Engineer: The target is a bacterial anti-sigma regulatory factor, a Ser/Thr protein kinase, with this sequence: MATLTVPARIEELDAVIEFLESRIPPDFRDIAPQVRLAAEELLVNVFSYAYSGGQGEARVECRPAQLEGRDYLFFSVTDWGRPFDPFDEAPEPDLDLDAEHRPIGGLGVHLVKSVSARHEYRHHNGANIVELYFAKPE

The starting minibinder is: MLSPEEIIDLLLEKDRIVKRALKKKLAKAKKSDPKKRRKIRRVESLYERIQQKNLEALGFKFPRKR

Here is the predicted structure of the unmutated complex.
């Protein structure tokens, strides 16, 4: 299975990471720590802030992908909270546990960008969708 | 592309900033709201666990204070 949907609760983080690690093909194992790091940064934001303490879901997808003849590992996180583009804001390292804002600190965004080959955000049908592509290690 | 050492350096810098922010939030809440204090401590514990796992996966050896 390439997708997993869980309640957006921090207690689900271990299950999502276990799912993610089961989806990483052998060809990408050398970058598994980087994939895990990026996923955790995004998931902690969703689990902590996307629904402002209320209820909601997070959906993750992890699968091989090919772009322009090159192999990538695709990873995405989807939530249905307020629209929020983590890559297009002025980050502040403010860990407000109950804030309506979803602060992913500037270092968190930098880490995600630094370990992925490509990152995209889109808002579609009420969903925030963050997509990452990781290049195959050489 | 960042080396594991460069990623470790960024994680350690982020750790300092996050710990400082959490300490401030805990101090602000300490006398007025035990539910809020417990929530802040749970976030703190989660953050520390995540950081430890990521640093270990990248080869970081934690110093010991004994």
């Amino acid at each position: 299975m390439a997708t997993l949907t869980v309640p957006a609760r921090i207690e689900e983080l271990d299950a999502v990471i276990e799912f993610l690690e089961s989806r990483i093909p052998p060809d990408f194992r050398d970058i598994a720590p980087q994939v895990r790091l990026a996923a955790e940064e995004l998931l902690v934001n969703v689990f902590s802030y996307a629904y402002s303490g209320g209820q909601g879901e997070a959906r993750v997808e992890c699968r091989p992908a090919q772009l322009e003849g090159r192999d990538y590992l695709f990873f995405s996180v989807t939530d249905w909270g307020r629209p929020f583009d983590p890559f297009d804001e002025a980050p502040e390292p403010d860990l407000d546990l109950d804030a309506e804002h979803r602060p992913i600190g500037g270092l968190g965004v930098h880490l995600v960008k630094s370990v992925s080959a490509r990152h995209e955000y889109r808002h579609h049908n009420g969903a925030n969708i963050v997509e990452l592509y990781f290049a195959k290690p050489e | 592309m960042l080396s594991p050492e460069e990623i470790i350096d960024l994680l350690l810098e982020k750790d300092r900033i996050v710990k400082r922010a959490l300490k401030k939030k805990l101090a602000k809440a300490k006398k007025s709201d035990p539910k809020k204090r417990r929530k802040i401590r749970r976030v703190e514990s989660l953050y520390e666990r995540i950081q430890q796992k990521n640093l270990e996966a990248l080869g970081f050896k934690f110093p010991r204070k004994r």

Analyst: All structures and binding outcomes here come from computation, not measurement.

Engineer: What does I50P do, in the binder's second helix?

Analyst: The predicted effect is negative. I50 rests against the target's L13 and E40, whereas the proline variant has no reliable placement on the target. Proline lacks a backbone amide hydrogen, so it probably disrupts the helix that presents this side chain.

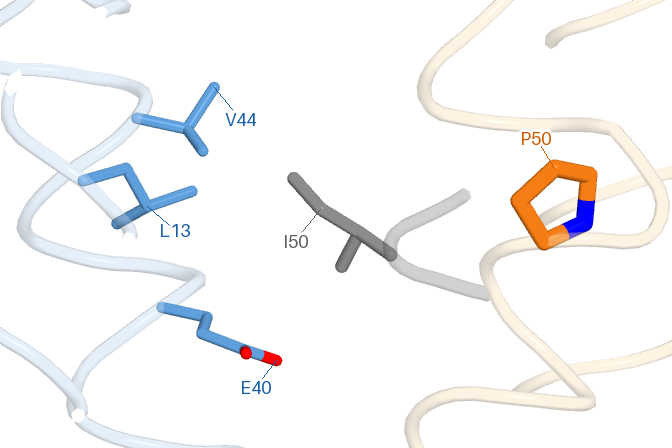
I50P is laid onto the earlier design's pose near target L13, E40 and V44, with the old side chain gray, the new one orange and target residues blue. Each close-up shows one of several predicted models, with close polar atoms joined by dashes; the discussion ignores those that don't recur across predictions.

Engineer: How about I50K together with L58E, further along that helix?

Analyst: The predicted effect is neutral. K50 gives up target L13 but still touches E40, and forms salt bridges with the target's D14 and E40. E58 trades leucine's packing on target P33 for a hydrogen bond to Q34. The polar gains may offset the lost packing, but the starting design remains the reference.

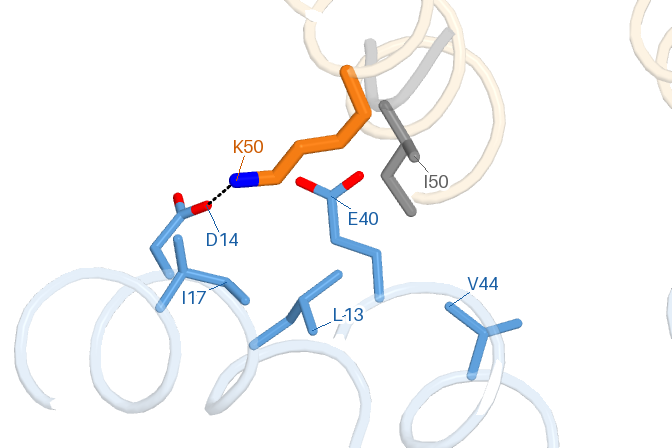
I50K is shown with target L13, D14, I17, E40 and V44.

Engineer: And L2Q in the opening loop, with I7V in the first helix?

Analyst: That variant is expected to be a weaker binder. In the reference, L2 lies against target S114 and I7 against V115; afterward, the binding arrangement is uncertain. Both substitutions reduce hydrophobic surface, and either could be responsible.

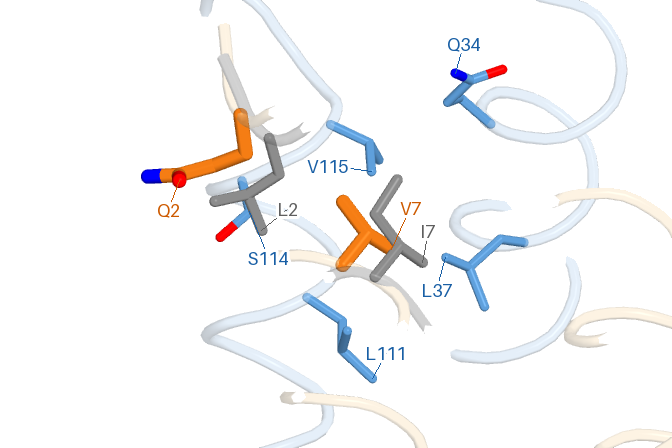
I7V and L2Q are shown with target Q34, L37, L111, S114 and V115.

Engineer: What happens with K14R in the first helix and L46N in the second?

Analyst: Their predicted effect is negative. Binder K14 forms a salt bridge with target E41 and touches L107, while L46 meets target I10. The variant has no dependable docking position. Arginine keeps the charge but changes its geometry, and asparagine puts a polar group at a hydrophobic contact. Their effects can't be separated.

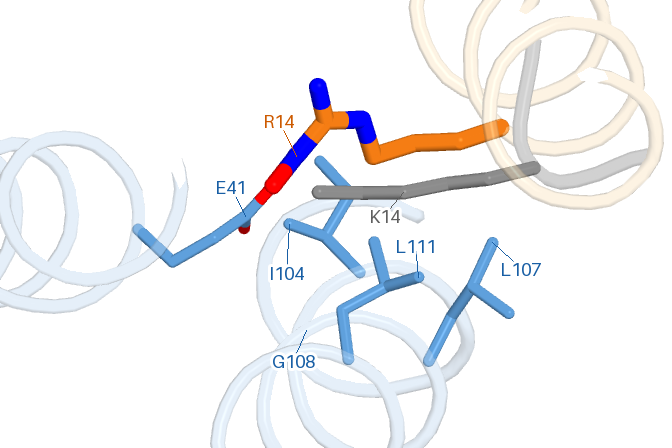
K14R is shown with target E41, I104, L107, G108 and L111.

Engineer: Does L22I, in the first helix, make a difference?

Analyst: The predicted effect is negligible. L22 only grazes target L95, and isoleucine makes no consistent contact, so there seems to be little to lose. The reference stays.

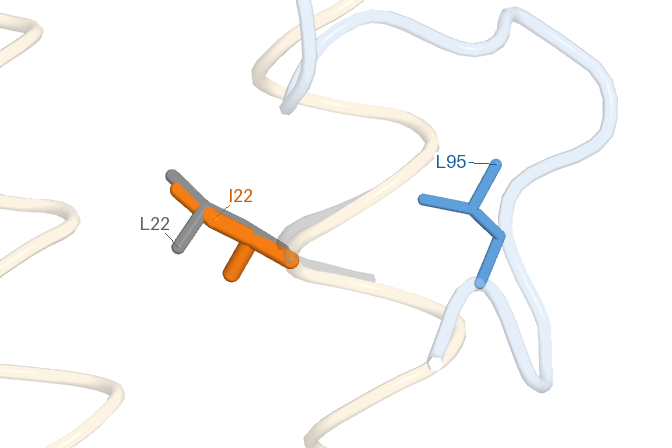
L22I is shown with target L95.

Engineer: What about K36R in the binder's second helix?

Analyst: It is expected to bind about as well as the reference, and isn't kept. Neither side chain engages the target steadily, and the charge is conserved. Elsewhere, binder I17 picks up target L95 without evident benefit.

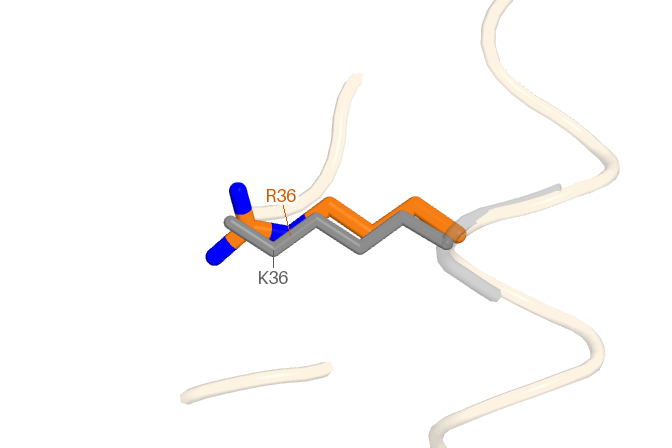
K36R is shown with the old binder laid onto the new pose and no target residue near enough to draw.

Engineer: What does methionine do at position 50, as I50M?

Analyst: It is expected to make a stronger binder. M50 keeps isoleucine's contacts with target L13 and E40 and also reaches V44. Its longer, flexible side chain probably covers this partly hydrophobic patch more fully. This variant becomes the reference.

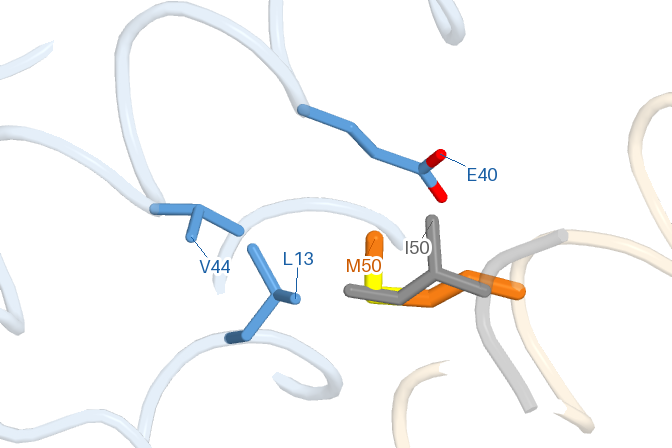
I50M is shown with target L13, E40 and V44.

Engineer: How does K14E fare on that background?

Analyst: The predicted effect is strongly negative. Lysine pairs with target E41, while the glutamate variant has no trustworthy modelled placement. Reversing the charge likely turns that attraction into repulsion.

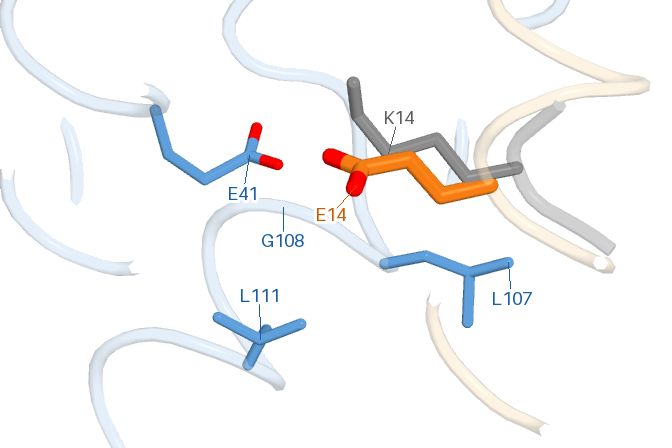
K14E is shown with target E41, L107, G108 and L111.

Engineer: And I7N with K25Y, both in the first helix?

Analyst: Expect a much weaker binder. In the current reference, I7 sits against target V115 and K25 has no persistent partner. With both substituted, it is unclear where the binder sits. Losing the hydrophobic side chain at 7 is a plausible cause, though the tyrosine could contribute.

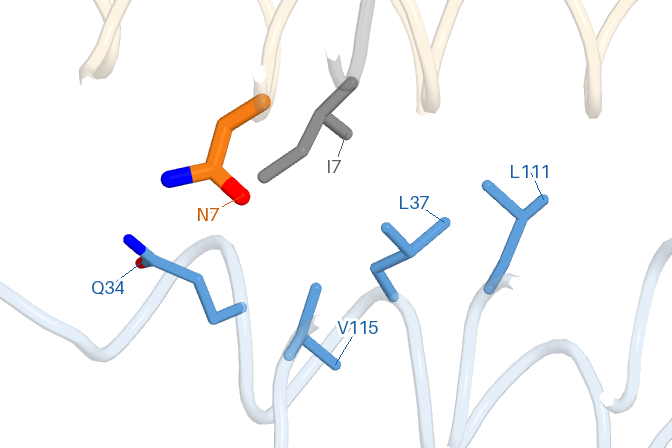
I7N is shown with target Q34, L37, L111 and V115.

Engineer: What comes of L58F, toward the end of the second helix?

Analyst: Its predicted effect is strongly positive. Here leucine only brushes target P33 and Q34, whereas phenylalanine settles against both and reaches L37. The broad ring seems to fill space that leucine leaves open, even though binder L11 loses its own contact with L37. The reference now carries I50M and L58F.

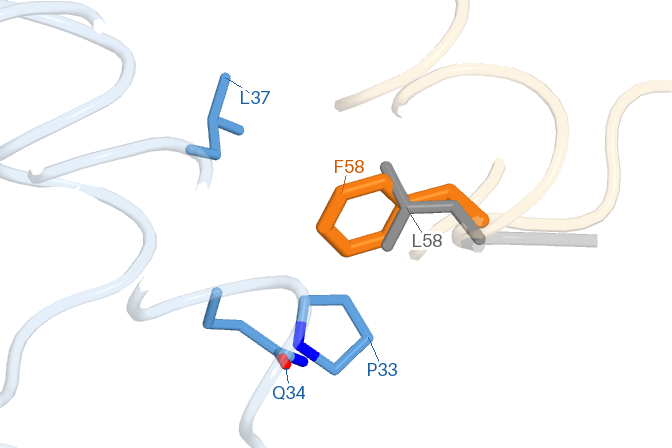
L58F is shown with target P33, Q34 and L37.

Engineer: What if the binder takes K14H?

Analyst: It is expected to be a far weaker binder. K14 in this reference lies along target E41, L107 and G108, with a salt bridge to E41. Histidine retains only L107, and the binder shifts. Being shorter and mostly uncharged, it probably can't replace the ion pair.

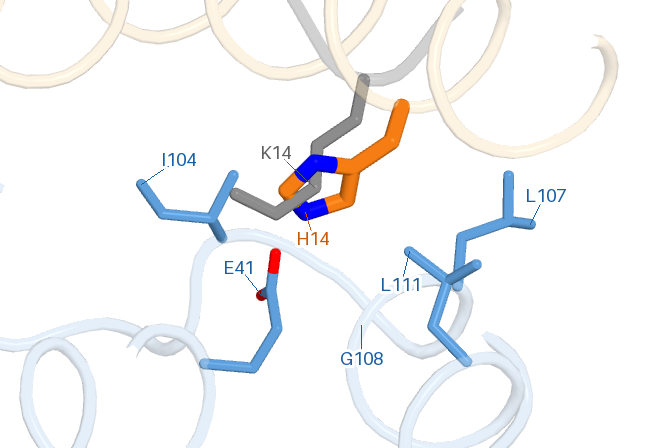
K14H is shown with target E41, I104, L107, G108 and L111.

Engineer: And a hydrophobic residue there, K14V?

Analyst: The predicted effect is negative, and large. Valine touches target L107 but loses E41 and G108. That suggests hydrophobic contact with L107 can't make up for lysine's reach and charge.

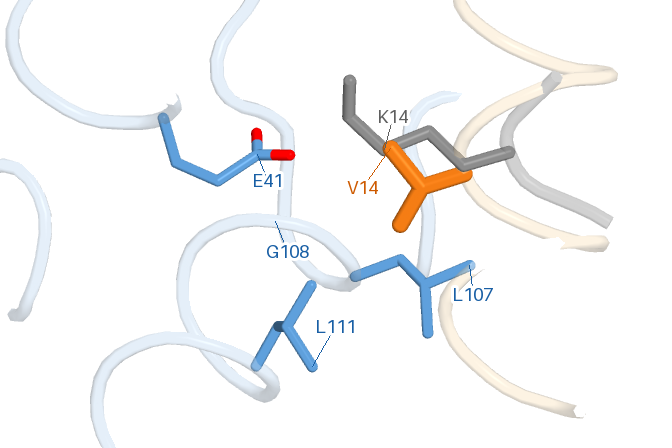
K14V is shown with target E41, L107, G108 and L111.

Engineer: How does K53R compare, in the second helix?

Analyst: Predicted binding is essentially unchanged. K53 has only a glancing contact with target R36. Arginine packs against it but also brings two positive charges close, so the effects may cancel. The reference keeps its lysine.

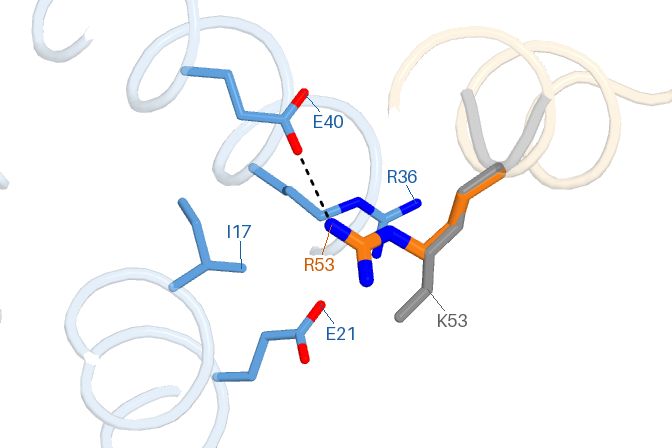
K53R is shown with target I17, E21, R36 and E40.

Engineer: What does aspartate do at position 14, as K14D?

Analyst: A much weaker binder is expected. The binder shifts, and its aspartate touches target L107 and hydrogen-bonds to that residue's backbone. But the salt bridge gives way to a negative charge near target E41, which probably outweighs the new bond.

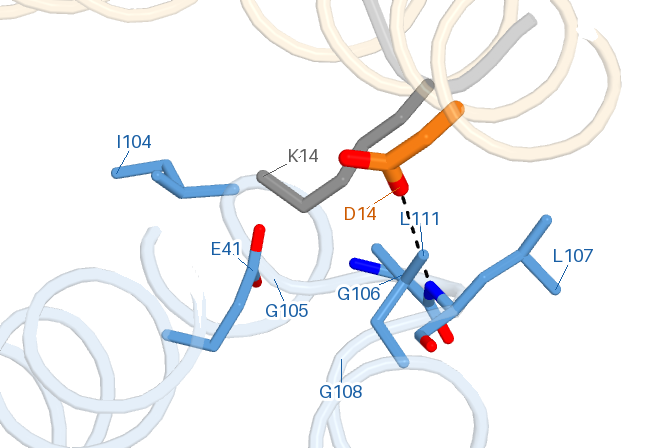
K14D is shown with target E41, I104, G105, G106, L107, G108 and L111.

Engineer: What about L10T in the first helix, combined with K53Q?

Analyst: Together, their predicted effect is positive. Binder L10 contacts target H110 and L111, while threonine keeps only L111. Q53 lightly touches target R36 and E40, where lysine skims R36. Removing a positive charge near R36 may help, but the contacts don't clearly explain the gain, and neither substitution appears alone. Both join the reference.

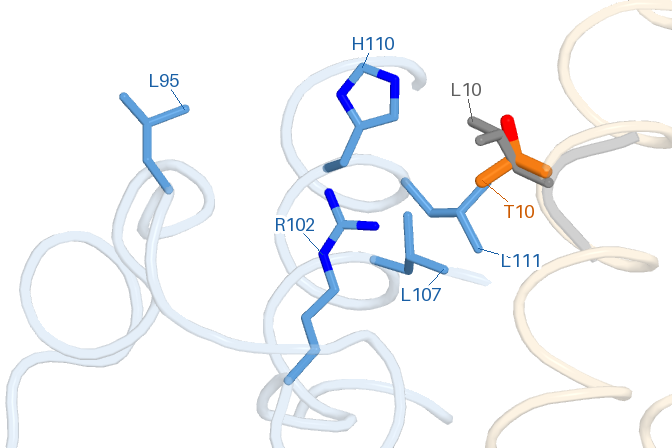
L10T is shown with target L95, R102, L107, H110 and L111.

Engineer: And L46I with L55I, both in the second helix?

Analyst: This variant is expected to be a much weaker binder, and is dropped. L46 spans target I10 and L13, but isoleucine meets only I10. Position 55 has no steady target contact either way. Added contacts, from binder I17 to target I104 and binder M50 to target L13, don't compensate. Isoleucine's branching near the backbone may fit poorly at 46 or strain the helix, so either substitution could contribute.

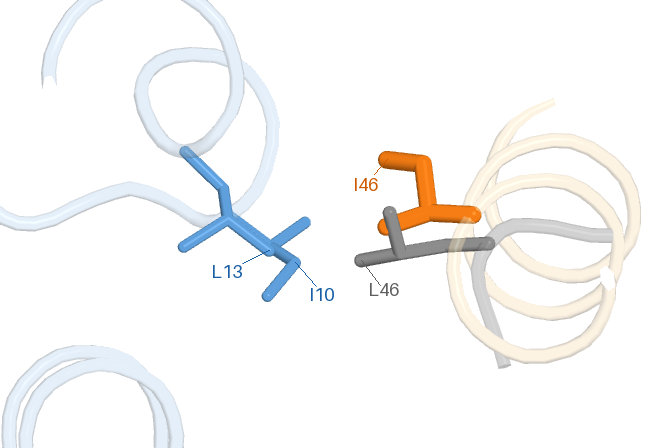
L46I is shown with target I10 and L13.

Engineer: Which design comes out best overall?

Analyst: The one carrying L10T, I50M, K53Q and L58F. It is expected to be a much stronger binder than the start, and its interface is predicted with confidence. Its sequence is: MLSPEEIIDTLLEKDRIVKRALKKKLAKAKKSDPKKRRKIRRVESLYERMQQQNLEAFGFKFPRKR

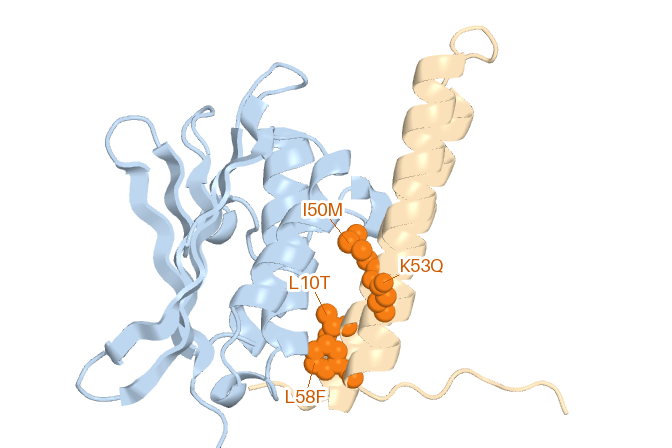
The final complex is shown with the target pale blue, the binder pale orange and side chains that differ from the start as orange spheres.

Engineer: So what does this target want from a binder?

Analyst: On the binder's first helix, the predictions favor lysine at 14, pairing with target E41 and lying along L107 and G108. On the second, they favor methionine at 50 against target E40 and V44, and phenylalanine at 58 over P33, Q34 and L37. Leucine at 46, covering target I10 and L13, looks worth keeping, as do hydrophobic residues at 2 and 7, though that evidence comes from paired substitutions. Threonine at 10 and glutamine at 53 are favored as a pair.

The final model also has salt bridges from binder R42 to target E11 and binder R49 to target D14, and a hydrogen bond from binder N54 to target E40, all untested by substitution. The predictions argue against acidic or shorter uncharged residues at 14 and against proline at 50, while conservative swaps at 22 and 36, outside the main interface, offer little.